Scientist: The surface our minibinder covers is a mostly helical patch, with an adjoining loop, on a phage neck terminator protein from Sutterellaceae.

The target sequence is MAAVVDLTQAQIFSAVEQFLLNFSTPPLTRDGLHVIPGNVNDQSLPADGGDFCIYTPLLMSRRGTNAEDWNTAPAEAVNYDEYVETVWQIDCFSRSMVSAQQLATTFELIARSEAGVSFFKPLSVDCLFAENLRNLSFVLDSKKYVSRWSLELHLGFWKQIQVSFDFFTSVNVNVVNVDVSFPPT

The starting binder, 70 residues long, is SKEERAKIDRELFLAWARNAPVELLLLIIPSQFENAVYYGSKEYIEDILAYLKENSKELYEYYKEKAASQ

This is the structural model for those sequences.
């Protein structure tokens, strides 16, 4: 395998996290508190009141026709390659005004640029585009303003599924497991 | 776990190192080094240093000293 062809869920989560850490402006600290996966129980804001980002997988869709790699032995196994598109919501938060917007606009700019493409391509991931940059700022219970800016990052990659046939007596499906104990929050 | 995450991130670094142009790799080295230190992974740090030794002597010396002070 000349490149990562069949990424796990954990590897995709890590790639998104590292994209955010690498291209954050202003820089975000690598400490498990400033770039956070969104499917983890509610975490408090960082104690220093600093900026942070949450990345959340929104949806996954299959695209195109499966490409088949057949084995010479009939009914033993067929490999299906499918192109998968995933959408990630990136939420940037700040208590100090404009940093959330700067973070979000920078991520959108990078994701739409050669830098974003070049970051993901060596991992066999296509950085398709970013969209829906939005101001979602709100007021907390005590009338504190929280600056929140979000965007949607679209990534694509090939996934291989192997199906074993034995004249309709059994089917084996190799499925990427969801990693619920994924990297530290 | 930190150990699992270190293995994942090290594998991604190696994929970048194999497949990316040197210019890109050198740009992400600070983030990669911080990541490796955060996880406390000697193997990950050593892979970063090995890459730098072949591709940028100045960065190798800088990060070698940073690694020794961890």

Colleague: Every structure and effect we discuss is computed, not measured. Each mutant is compared with the parent sequence, meaning the best design so far.

Scientist: How would you describe the impact of W16I with Y39Q on binding?

Colleague: Negative, by prediction. In the parent sequence, Trp16 on helix 1 lies against target Gln18, Phe119, Pro122 and Leu123 and hydrogen-bonds to the Phe119 backbone, which an isoleucine side chain cannot do. Binder Tyr39 hydrogen-bonds to target Arg30. The mutant has no reliable pose, and either replacement could be responsible.

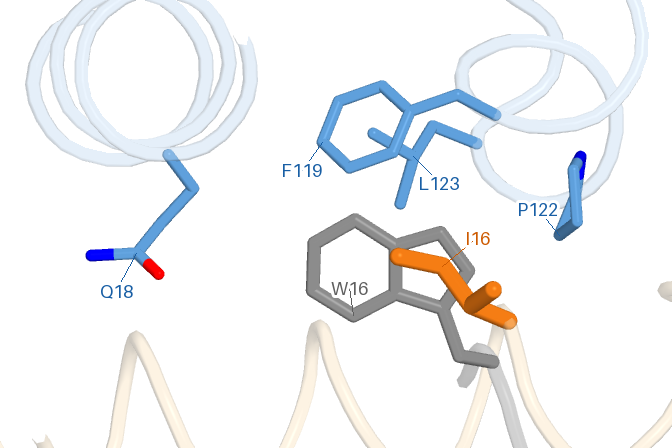
W16I beside target Gln18, Phe119, Pro122 and Leu123, with the old side chain gray, the new one orange and target residues blue. Dashes in these pictures mark polar contacts in a single prediction; the text follows the consensus of the predictions, so the two can differ.

Scientist: How does A20Q with I28V stack up against the parent sequence?

Colleague: Far behind it in predicted binding. The binder's loop residue Ala20 rests on target Pro122, and its Ile28, on helix 2, meets target Asn22. Glutamine might crowd one site and valine underfill the other, but the mutant's placement is too uncertain to tell.

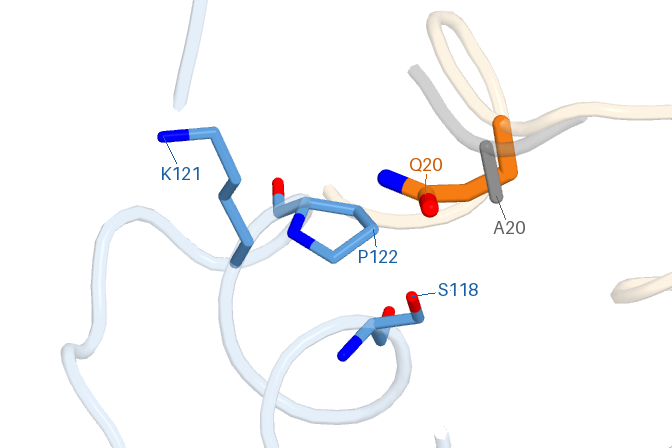
A20Q, overlaid on the earlier design's pose, near target Ser118, Lys121 and Pro122.

Scientist: Is combining I8K, A15Q and N35D bad news for binding?

Colleague: Yes, very bad news in the prediction. Binder Ile8 contacts target Ala10 and Gln11, binder Ala15 grazes target Pro122 and Leu123, and binder Asn35 hydrogen-bonds to target Arg30. Lysine may spoil a nonpolar contact, though no trustworthy pose emerges to show it.

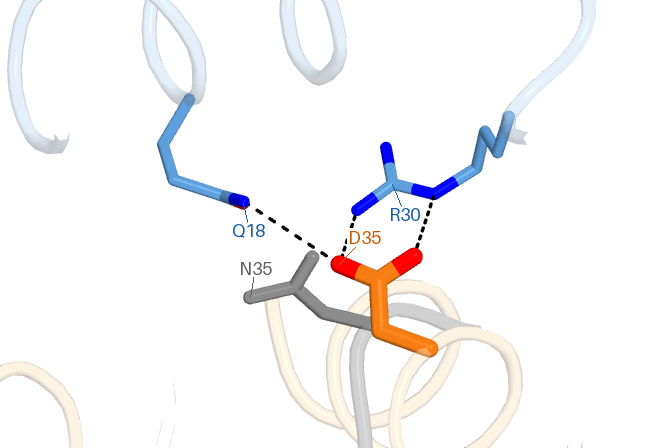
N35D with target Gln18 and Arg30.

Scientist: Is E34Y expected to keep, gain or lose binding?

Colleague: It is expected to lose a great deal. Glu34 on binder helix 2 only brushes target Arg30, and the mutant cannot be placed reliably. A negative charge near that arginine may help, but so slight a contact doesn't explain the loss.

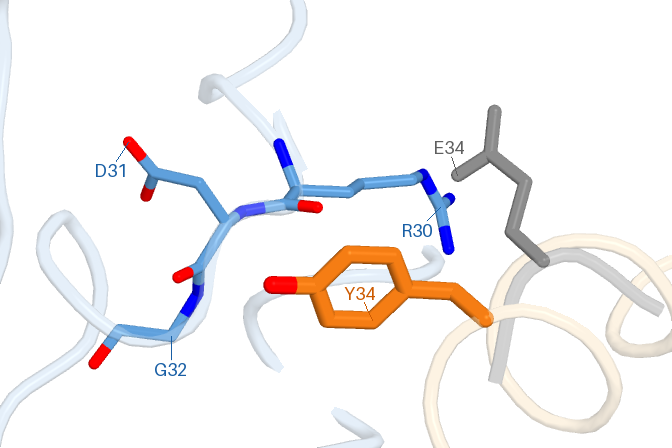
E34Y with target Arg30, Asp31 and Gly32.

Scientist: Give me a call on L12F, S31A and Y44W together: keep, cut, or indifferent?

Colleague: Keep; predicted binding improves, and all three enter the parent sequence. Binder Phe12 retains leucine's contacts with target Ser14, Ala15 and Leu123 and adds Gln11, so its ring plausibly fills the site better. Binder Ala31 settles against target Asn22, which serine hardly reaches, while Trp44 on helix 3 finds no steady partner. The binder's Glu11 and Asn19 lose hydrogen bonds, and no single replacement can claim the net gain.

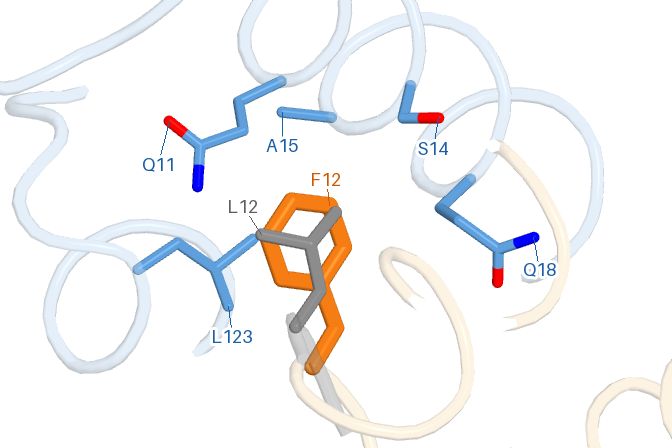
L12F among target Gln11, Ser14, Ala15, Gln18 and Leu123.

Scientist: After Y39D, does the binder attach better than before?

Colleague: No, it is predicted to attach about as before, so the parent sequence stays. Position 39 on helix 2 still lies against target Arg30, trading a hydrogen bond for a salt bridge. The charge attraction may just offset the lost aromatic surface.

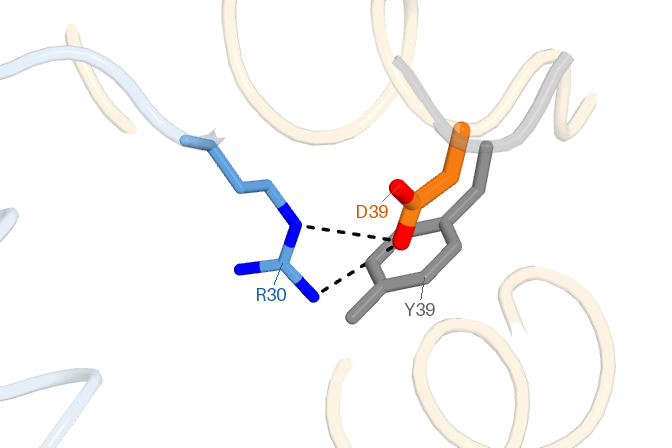
Y39D beside target Arg30.

Scientist: How would you describe the impact of pairing L25M with Y39D?

Colleague: Strongly positive for predicted binding, and both carry forward. Binder Asp39 again forms a salt bridge with target Arg30, but since that replacement alone changes little, L25M appears to make the difference, at least in this pairing. Neither leucine nor methionine at 25 steadily touches the target. Methionine may adjust how helix 2 sits, because binder Leu24 now reaches target Ala115 and binder Leu27 reaches target Phe23.

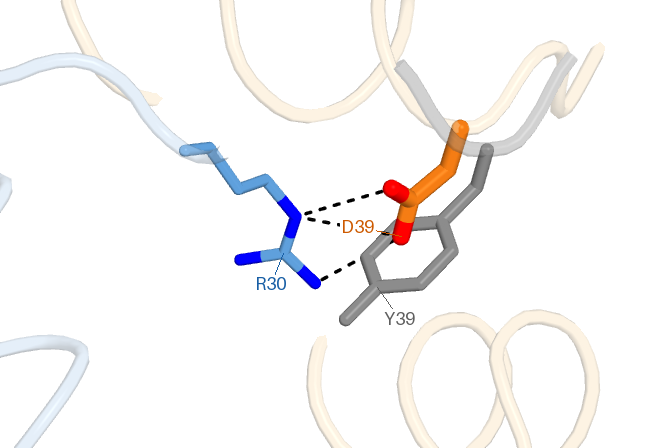
Y39D, in the mutant also carrying L25M, beside target Arg30.

Scientist: How does the mutant with R5Y, L27E and Y38N stack up?

Colleague: Far behind the parent sequence in modelled binding. Binder Tyr5 touches target Ser14 but lacks arginine's salt bridge to target Glu17. Binder Glu27 gives up target Phe23, and binder Asn38 trades packing against target Arg30 and Asp31 for a hydrogen bond to the Arg30 backbone. The binder's Asp39 salt bridge goes too, so several losses could contribute.

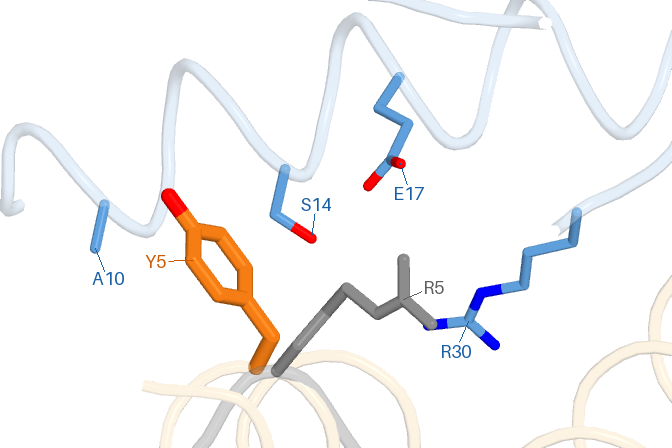
R5Y with target Ala10, Ser14, Glu17 and Arg30.

Scientist: Is D9V with L27I bad news?

Colleague: Yes, computed binding falls sharply. On binder helix 1, Val9 still touches target Gln18 but cannot replace aspartate's salt bridge to target Arg30. Binder Ile27, branched nearer the backbone than leucine, scarcely reaches target Phe23. A new salt bridge from binder Glu34 to target Arg30 apparently fails to compensate.

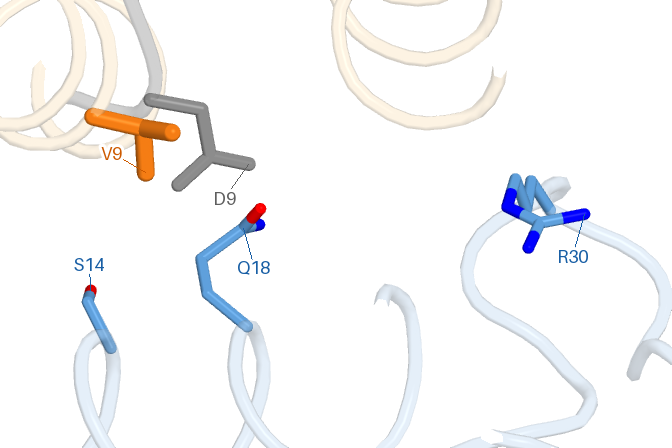
D9V with target Ser14, Gln18 and Arg30.

Scientist: Should R5H with F12Y keep, gain or lose binding?

Colleague: It is predicted to lose heavily. Binder His5 has no stable contact, so the salt bridge to target Glu17 is gone. Binder Tyr12 keeps phenylalanine's neighbours and adds a hydrogen bond to the target's Gln11 backbone. The missing charge pair is a plausible cause, although accommodating the hydroxyl might also cost something.

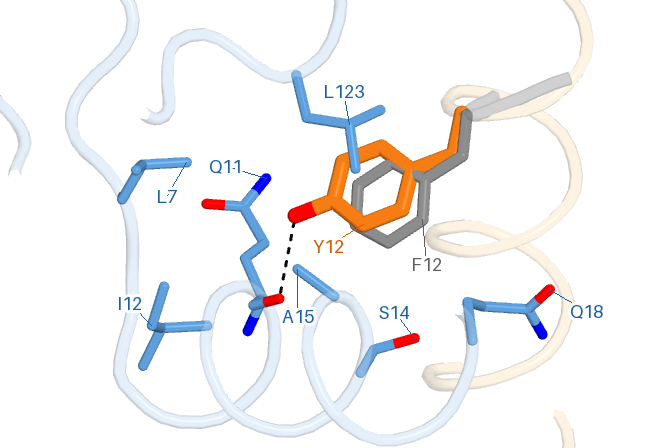
F12Y among target Leu7, Gln11, Ile12, Ser14, Ala15, Gln18 and Leu123.

Scientist: Your call on A20L: keep, cut, or indifferent?

Colleague: Cut; predicted binding worsens. Ala20 in the binder's loop only skims target Ser118 and Pro122. Leucine makes firmer contact with Ser118, but binder Pro21 and Leu24 lose theirs, and Leu24 also leaves target Phe119. The larger side chain seems to prop its neighbours off the surface.

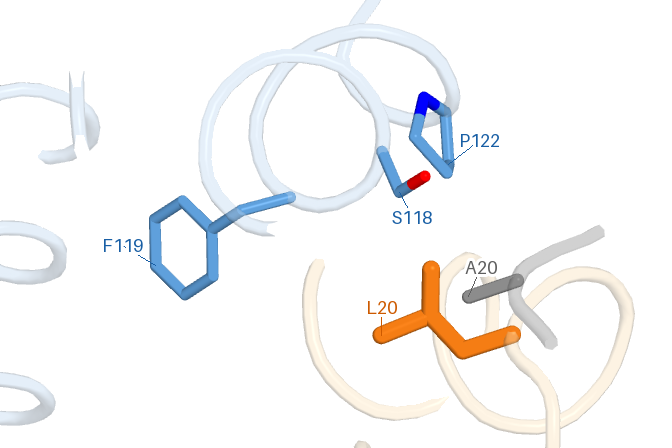
A20L with target Ser118, Phe119 and Pro122.

Scientist: Does the binder attach better after A6G?

Colleague: Yes, it is predicted to, and Gly6 joins the parent sequence. Alanine and glycine at this helix 1 position both make only glancing contact with target Arg30, so the contacts don't explain the gain.

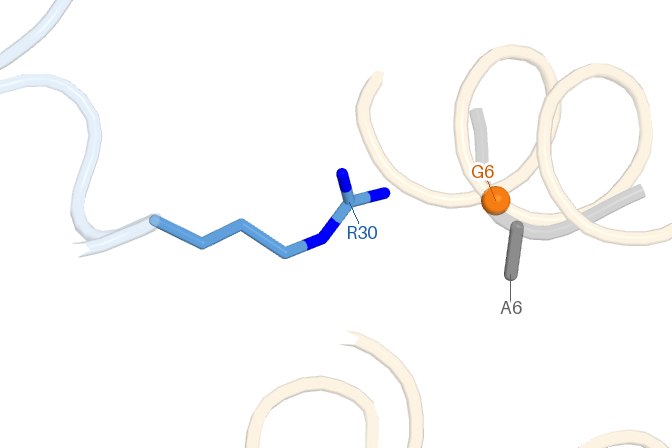
A6G near target Arg30.

Scientist: What is the impact of F12E, A20H and I28V together?

Colleague: Strongly negative for expected binding. In the parent sequence, Phe12 covers target Ala15 and Leu123, Ile28 meets target Asn22, Phe23 and Phe119, and Ala20 skims the surface. Charge on a nonpolar patch, a shorter side chain at 28 and bulk in the loop could each hurt, but the mutant has no dependable pose.

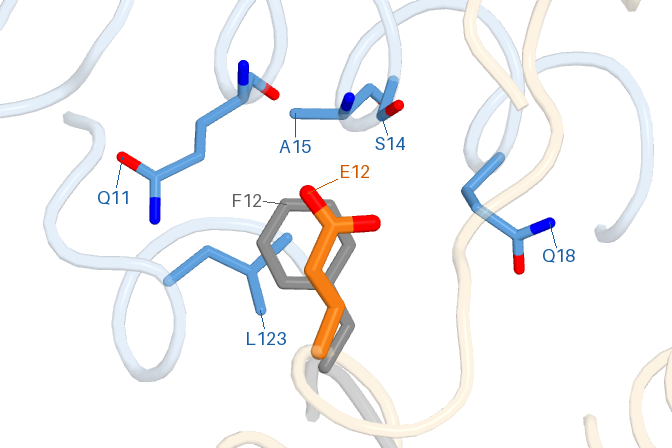
F12E, overlaid on the earlier design's pose, among target Gln11, Ser14, Ala15, Gln18 and Leu123.

Scientist: How do R5Y, L24I and D39S together compare with the parent sequence?

Colleague: Far behind it on predicted binding. Binder Tyr5 rests on target Ala10 and Ser14 instead of pairing with Glu17, and binder Ser39 lets go of target Arg30. Binder Ile24 keeps target Ala115 but loses Phe23, Ser118 and Phe119. Salt bridges and nonpolar packing disappear together, so their effects can't be separated.

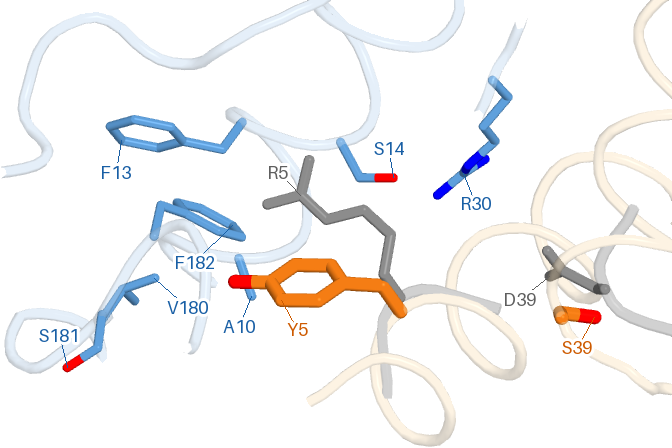
R5Y and D39S with target residues including Ala10, Phe13, Ser14 and Arg30.

Scientist: Is the combination of D9Q, F12L and I28M bad news?

Colleague: Yes, predicted binding is much weaker. Binder Gln9 hydrogen-bonds to target Ser14, Glu17 and Gln18 but forfeits the salt bridge to Arg30. Binder Leu12 loses target Gln11, and binder Met28 loses target Phe23. The added hydrogen bonds seem a poor exchange for that charge pair and packing.

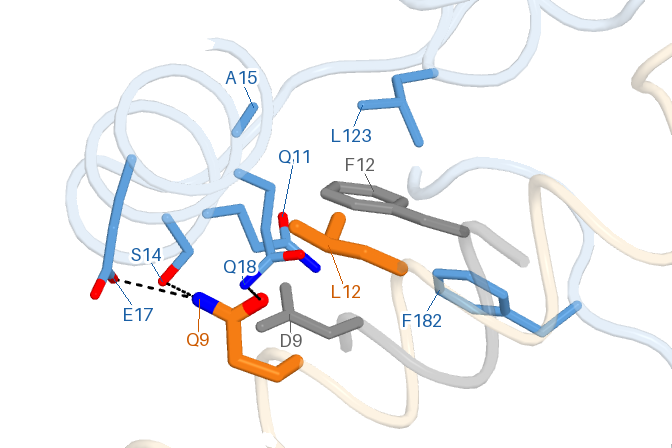
F12L and D9Q with target residues including Gln11, Ser14, Ala15, Glu17, Gln18 and Leu123.

Scientist: Which design comes out best overall?

Colleague: The one carrying A6G, L12F, L25M, S31A, Y39D and Y44W. Its predicted binding is far better than the starting design's, and its interface is modelled with confidence.

Its sequence is SKEERGKIDREFFLAWARNAPVELMLLIIPAQFENAVYDGSKEWIEDILAYLKENSKELYEYYKEKAASQ

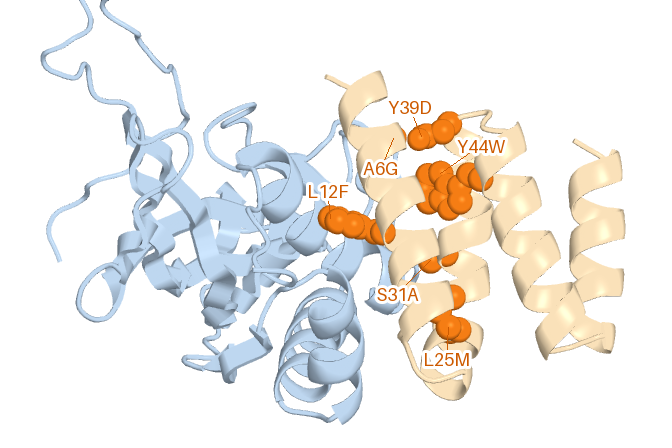
The whole final complex, with the target pale blue, the binder pale orange and side chains that differ from the start as orange spheres.

Scientist: So what does this target want from a binder?

Colleague: The predictions favor aromatic rings on binder helix 1: Phe12 against target Ala15 and Leu123, and Trp16 against target Phe119 and Pro122. On helix 2 they favor nonpolar Leu24, Leu27 and Ile28 around target Phe23, with Met25 probably helping indirectly. They also favor complementary charges, with binder Arg5 facing target Glu17, and binder Asp9 and Asp39 facing target Arg30, though tyrosine at 39 does about as well in a direct comparison. Small residues suit binder positions 6 and 20.

They argue against leucine at binder position 20 and tyrosine at 34. Removing the charge at 5 or 9, adding charge at 8, 12 or 27, and reshaping 16, 24 or 28 also look unfavorable, though less certainly, since those replacements always come with others.